Mutating a helical minibinder against a RelE/ParE family toxin

The starting design was an 81-residue minibinder whose second and fourth helices lay against a type II toxin-antitoxin system RelE/ParE family toxin from Limosilactobacillus reuteri. All structures and binding effects were computed rather than measured.

Target: MSARVLSIEKFLIISRKFRKVKQSKQKQDKAIYLKMRHQIKMLQALGPVLHTPQAKKLKGYRYQLWELRPMLKRVFYGVWKKNNFVLLNHYTKKKDETDPRQIERALSLLDDWYERKGK

Starting design: MTAPEKLALILERGDPEKANDIMEDIIEEYHDDLSMLRQAIAVLDAYIEEKAKNLKPEDITLFKMAKAAREAFQEIADENQ

Co-folded model of the target and the binder:
Amino acid sequence: MSARVLSIEKFLIISRKFRKVKQSKQKQDKAIYLKMRHQIKMLQALGPVLHTPQAKKLKGYRYQLWELRPMLKRVFYGVWKKNNFVLLNHYTKKKDETDPRQIERALSLLDDWYERKGK
Amino acid sequence: MTAPEKLALILERGDPEKANDIMEDIIEEYHDDLSMLRQAIAVLDAYIEEKAKNLKPEDITLFKMAKAAREAFQEIADENQ
């Protein structure tokens, strides 16, 4: 799963799961699509204030890593150059605690991104 | 209490996390309900108009959230017409 830099439009085009739910005619998938679209719009609107309740900085890792915290979904993202957000992986949480395996996956995606694009 | 009424109360309290929770609930439950969406948009418009008159630093986060949510709800309402 490749890391992606957002704009909202680029994320919508690149994410395979997002494209699948966008094109689905099932009502449940429409709600998922619209909620994801809303979460991304919030990230773009709140970029300068991402230190608020909607996002949590994960400390103690080798890169600046953030977790966007919409309800039952967690979206990890990194920062790349001024004002760019790199969307990494996402998962549905089972508990309040963040899954360490998902954190390691996010860090691996950032390793690959920075090797290809530079910090 | 309806979802738009809950949103109005939470905006008045100034609670960004709970406001986002209610905004997501509105999308999940009422994305195909134009009447409910328009009520939520009216709540957001009233909040935005009032805060824009004298926007304080402590309200900036919630103000930006309200504007983004208003845009999102309007897009959904437009797609349902």

Binder I27, M65, A68 and I76 covered a nonpolar strip formed by target L34, M42 and L46, while acidic binder residues paired with target K27, K35, R37 and K41. Each round mutated the parent sequence, meaning the best binder so far.

Round 1 made E to L at position 24, which grazed target K35, H38, Q39 and M71, and A to R at position 72, which rested on target K41. The bottom line was far poorer predicted binding. No reliable pose emerged; arginine may have been repelled by the basic surface.

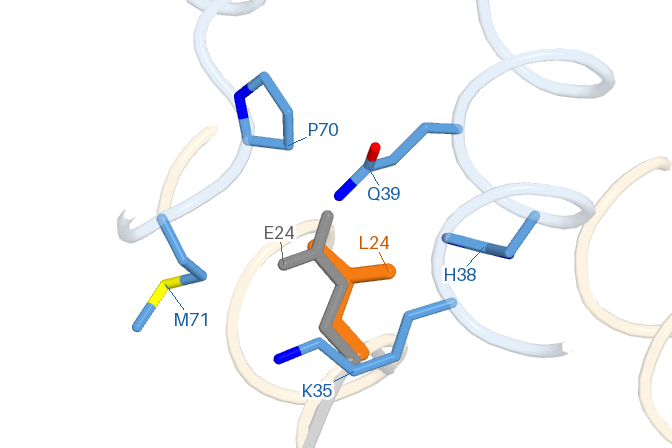
E to L at position 24, overlaid on the parent pose near target K35, H38 and M71, with the old side chain gray, the new orange and target residues blue. Dashes in these pictures mark polar contacts in a single prediction; only those that persist from model to model count as bonds in the text.

Round 2 made N to D at position 20, which brushed target H38, M42 and Q54, and A to S at position 52, outside the interface. With these mutations, predicted binding held about steady, and the parent stayed. Binder D20 leaned on target Q54 but found no charged partner.

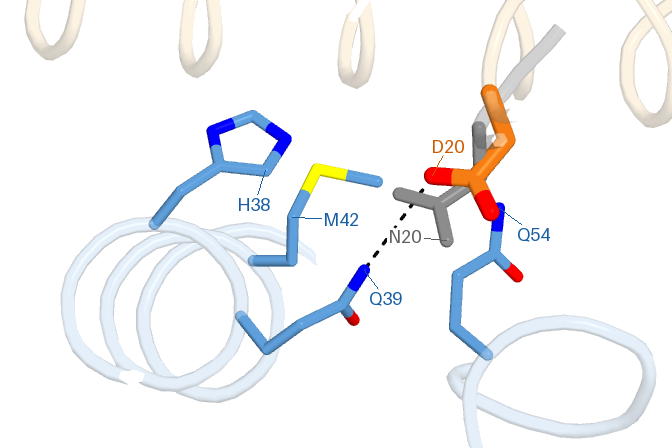
N to D at position 20, near target H38, Q39, M42 and Q54.

Round 3 made K to Y at position 64, which touched target L46, and A to E at position 68, which touched target K41 and M42. The pair made modelled binding much weaker. The binder could not be placed reliably, perhaps because a charge or a bulky ring fitted this patch poorly.

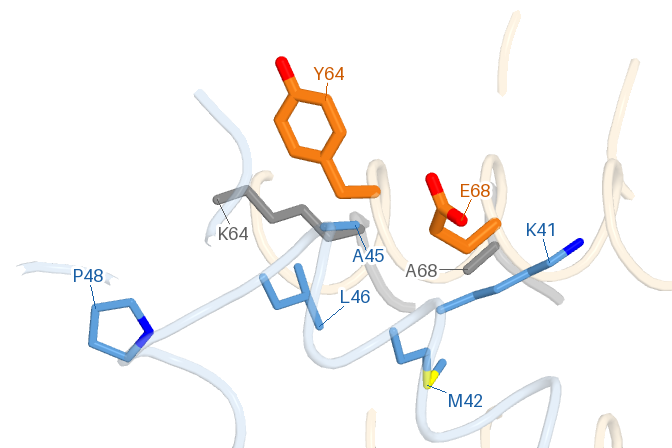
K to Y at position 64 and A to E at position 68, near target K41, M42 and L46.

Round 4 made E to Y at position 28, salt-bridged to target K35, and N to R at position 80, which skimmed target K30. Overall, predicted binding was essentially unaffected, and neither was kept. Binder Y28 lay against target A31 and M71, possibly offsetting the lost bridge.

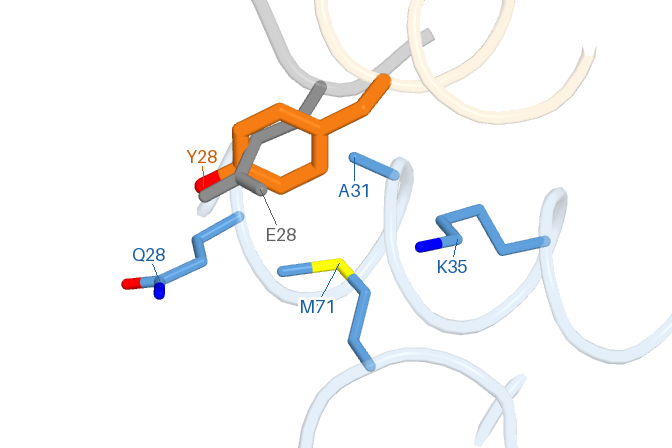
E to Y at position 28, near target Q28, A31, K35 and M71.

Round 5 made A to M at position 3 and R to E at position 13, first-helix sites without lasting target contact. With both, computed binding hardly moved, so the parent stood. Neither new side chain engaged the target.

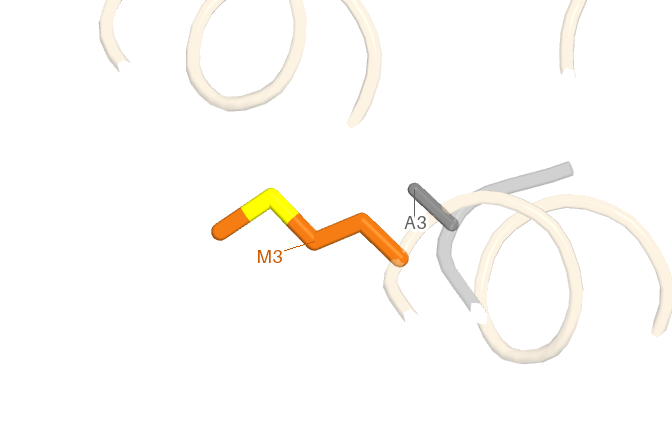
A to M at position 3, with no target residue nearby.

Round 6 made M to N at position 23, which grazed target H38, and I to E at position 27, nestled against target L34, K35 and H38. These made predicted binding far weaker. No dependable pose was found; putting a charge into a packed site was a plausible cause.

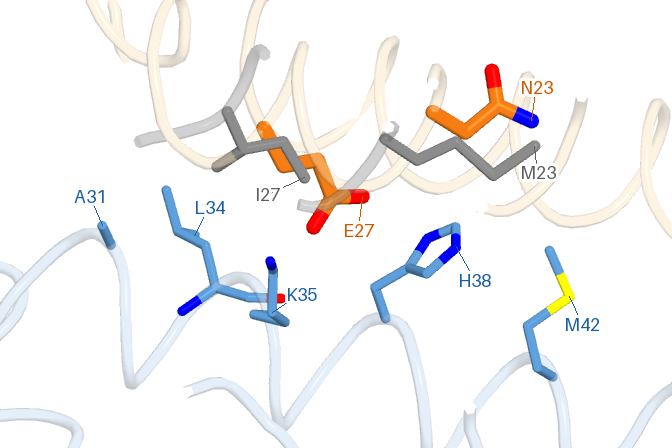
M to N at position 23 and I to E at position 27, near target L34, K35 and H38.

Round 7 made M to E at position 23, beside target H38, and A to L at position 72, against target K41. The result was greatly improved predicted binding, and this became the parent sequence. In a shifted pose, binder E23 formed a salt bridge with target K35, and L72 pressed against target K35 and H38. Binder N20 also hydrogen-bonded to that lysine, and E24 to the backbone of target M71. Charge pairing and fuller packing may both have contributed.

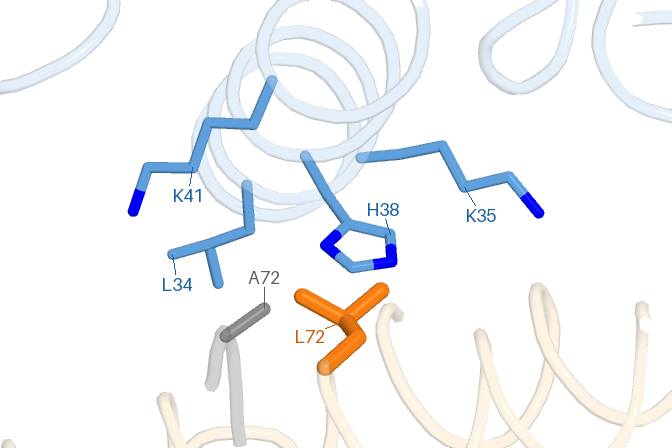
A to L at position 72, near target L34, K35, H38 and K41.

Round 8 made E to M at position 23, paired with target K35, and L to F at position 72, on target K35 and H38. With these, modelled binding weakened sharply. The pose moved: binder F72 met target L34, R37, H38 and K41, but M23 only brushed target H38, and the hydrogen bonds to target K35 and M71 vanished. Binder E23 had probably helped anchor the parent pose.

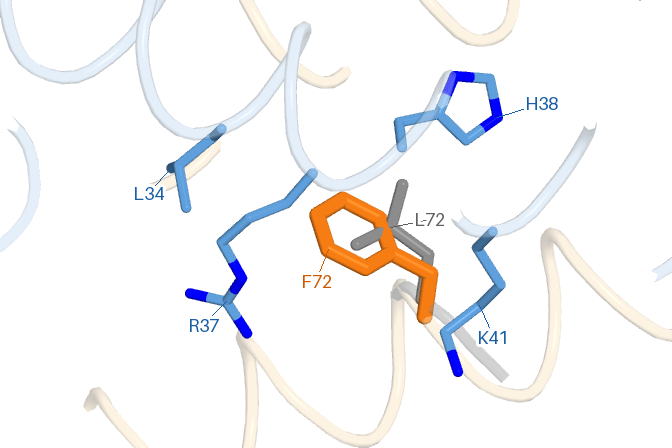
L to F at position 72, with the parent overlaid on the new pose, near target L34, R37, H38 and K41.

Round 9 made N to D at position 20, which contacted target K35 and P53, and I to L at position 27, now against target A31, L34 and M71. The mutations made predicted binding weaker. Binder D20 gained a salt bridge to target K35, but L27 traded its nonpolar partners for that lysine, suggesting that isoleucine's shape mattered.

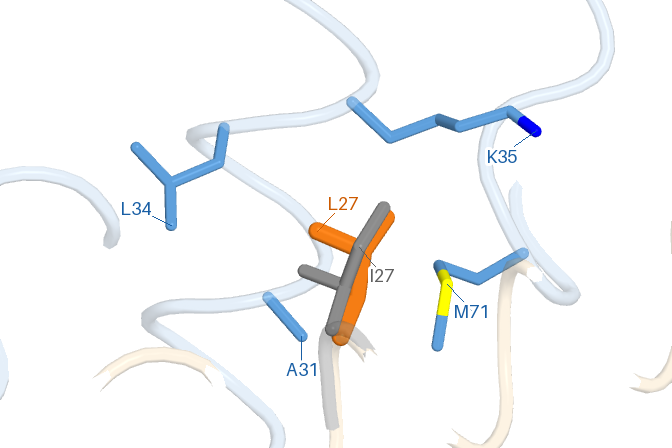
I to L at position 27, near target A31, L34, K35 and M71.

Round 10 made I to V at position 27, in that same nonpolar patch, and E to W at position 71, which skimmed target H38. The upshot was much poorer computed binding. Binder V27 touched target A31, I32 and M71 but no longer L34, while W71 added no real contact. Either lost packing or lost negative charge could have been responsible.

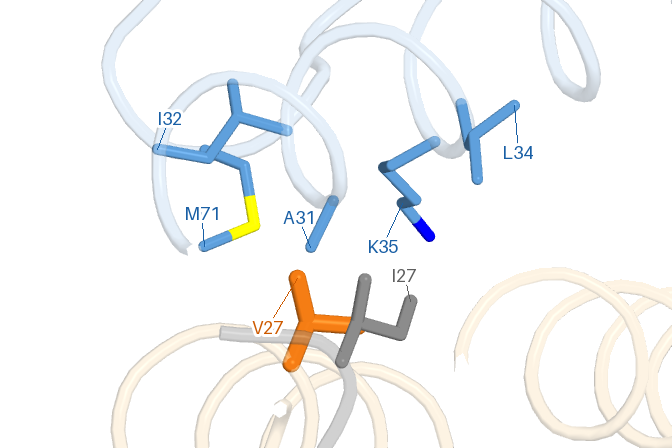
I to V at position 27, near target A31, I32, L34 and M71.

Round 11 made E to F at position 23, the partner of target K35, and L to A at binder position 34, off the interface. With this pair, predicted binding fell steeply. Binder F23 settled on target H38 in a changed pose, and N20 and E24 lost their bonds to target K35. This echoed round 8, although the alanine may also have disturbed the binder's fold.

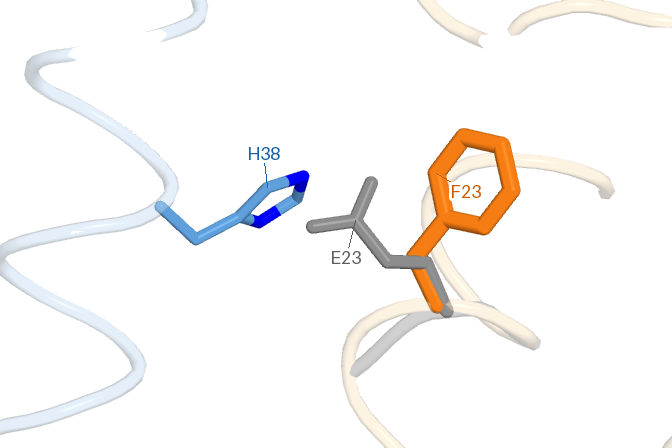
E to F at position 23, with the parent overlaid on the new pose, near target H38.

Round 12 combined N to D at position 20, hydrogen-bonded to target K35, with the same L to A at binder position 34. Together they made modelled binding far weaker. The pose shifted, binder D20 moved to target Q39 and Q54, and E23 and E24 lost their bridges to target K35. Since D20 had reached that lysine in round 9, the alanine may have acted indirectly.

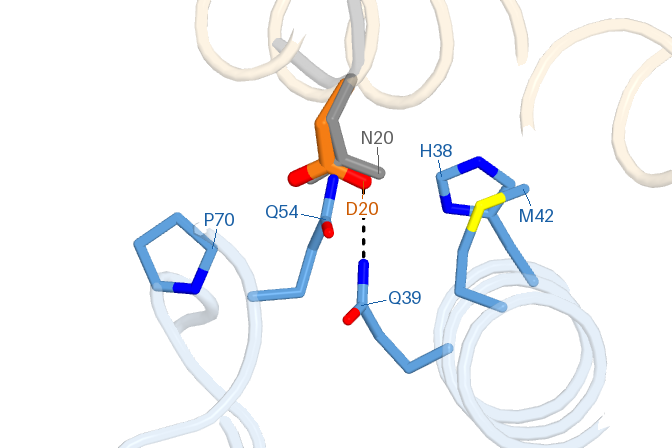
N to D at position 20, with the parent overlaid on the new pose, near target Q39 and Q54.

Round 13 made E to Q at position 24, bonded to target K35 and the M71 backbone, and E to L at position 79, paired with target R37. The bottom line was a large loss of predicted binding. Binder Q24 kept the backbone bond and L79 touched target K30, but neither neutral residue could form a salt bridge, which likely explained the loss.

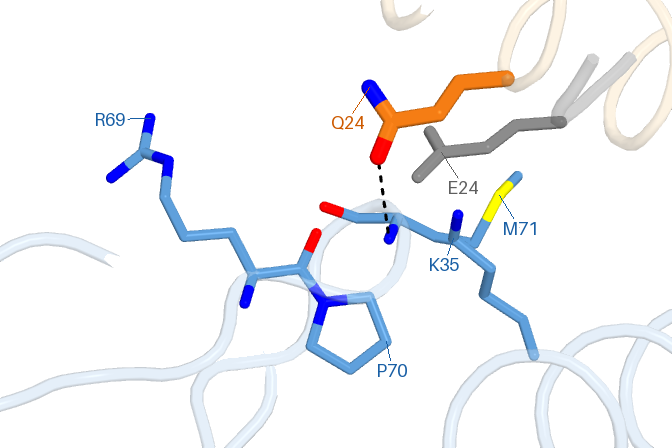
E to Q at position 24, near target K35, R69, P70 and M71.

Round 14 made E to N at position 28, resting on target Q28, and L to F at position 72, on target K35 and H38. With these, predicted binding improved, giving a new parent sequence. Binder N28 met target M71, and F72 spanned target L34, K35 and H38. Unlike in round 8, binder E23 was present, perhaps holding the pose while the ring filled more space.

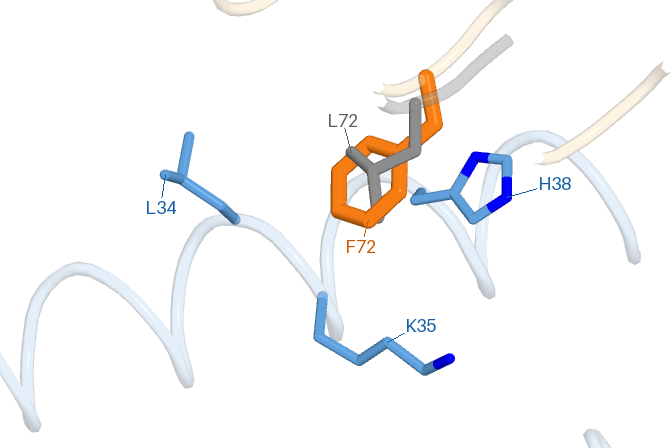
L to F at position 72, near target L34, K35 and H38.

Round 15 made R to L at position 13, away from the interface, and F to L at position 72, on target L34, K35 and H38. This made computed binding weaker. Binder L72 kept the same partners, so their identity did not explain the drop. The ring may have covered them more fully, though position 13 could have contributed.

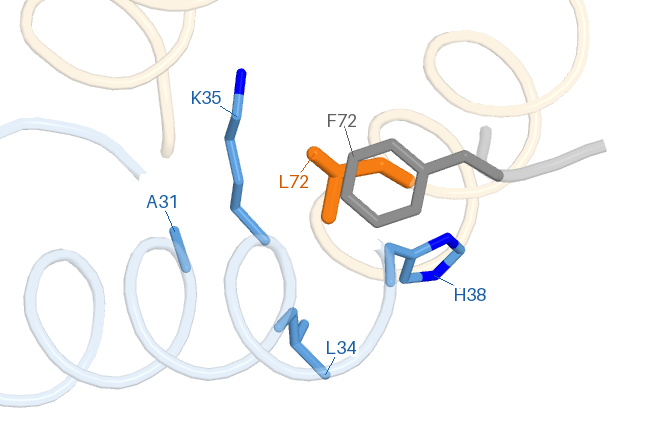
F to L at position 72, near target A31, L34, K35 and H38.

Round 16 made E to D at position 24, bonded to target K35 and M71, and A to M at position 68, against target M42. The outcome was poorer predicted binding. Binder M68 additionally reached target L46. Binder D24 still paired with target K35 but seemed too short for the backbone bond, and E23 lost its salt bridge.

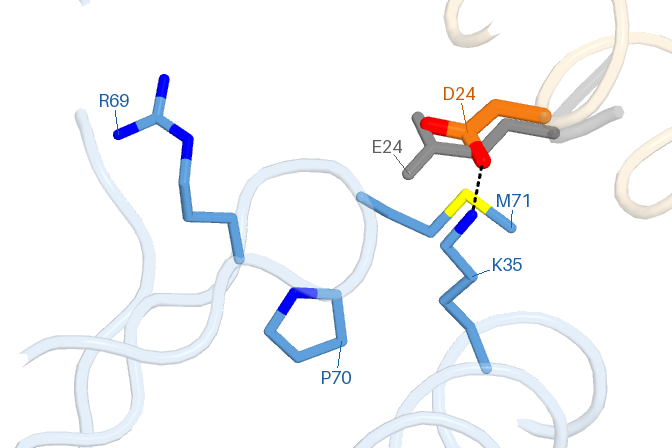
E to D at position 24, near target K35, R69, P70 and M71.

The best design came from round 14 and was predicted to bind far better than the start. It carried M to E at position 23, E to N at position 28 and A to F at position 72.

Final design: MTAPEKLALILERGDPEKANDIEEDIINEYHDDLSMLRQAIAVLDAYIEEKAKNLKPEDITLFKMAKAAREFFQEIADENQ

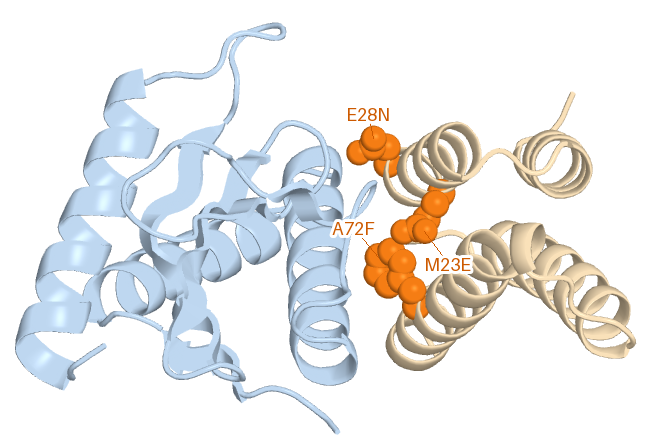
The final complex, with the target pale blue, the binder pale orange and mutated side chains as orange spheres.

Although paired mutations left individual contributions uncertain, the predictions favored surrounding target K35 with binder N20, E23 and E24, the last long enough to reach the target's M71 backbone too. They favored isoleucine at position 27 against target A31, L34 and M71 and, alongside E23, a large nonpolar residue at position 72, preferably phenylalanine. At the edges, binder D32, E75 and E79 matched target K27, K41 and R37, respectively. The predictions argued against removing the acids around target K35, reshaping position 27, placing charges at positions 27, 68 or 72, and trimming the binder's own L34.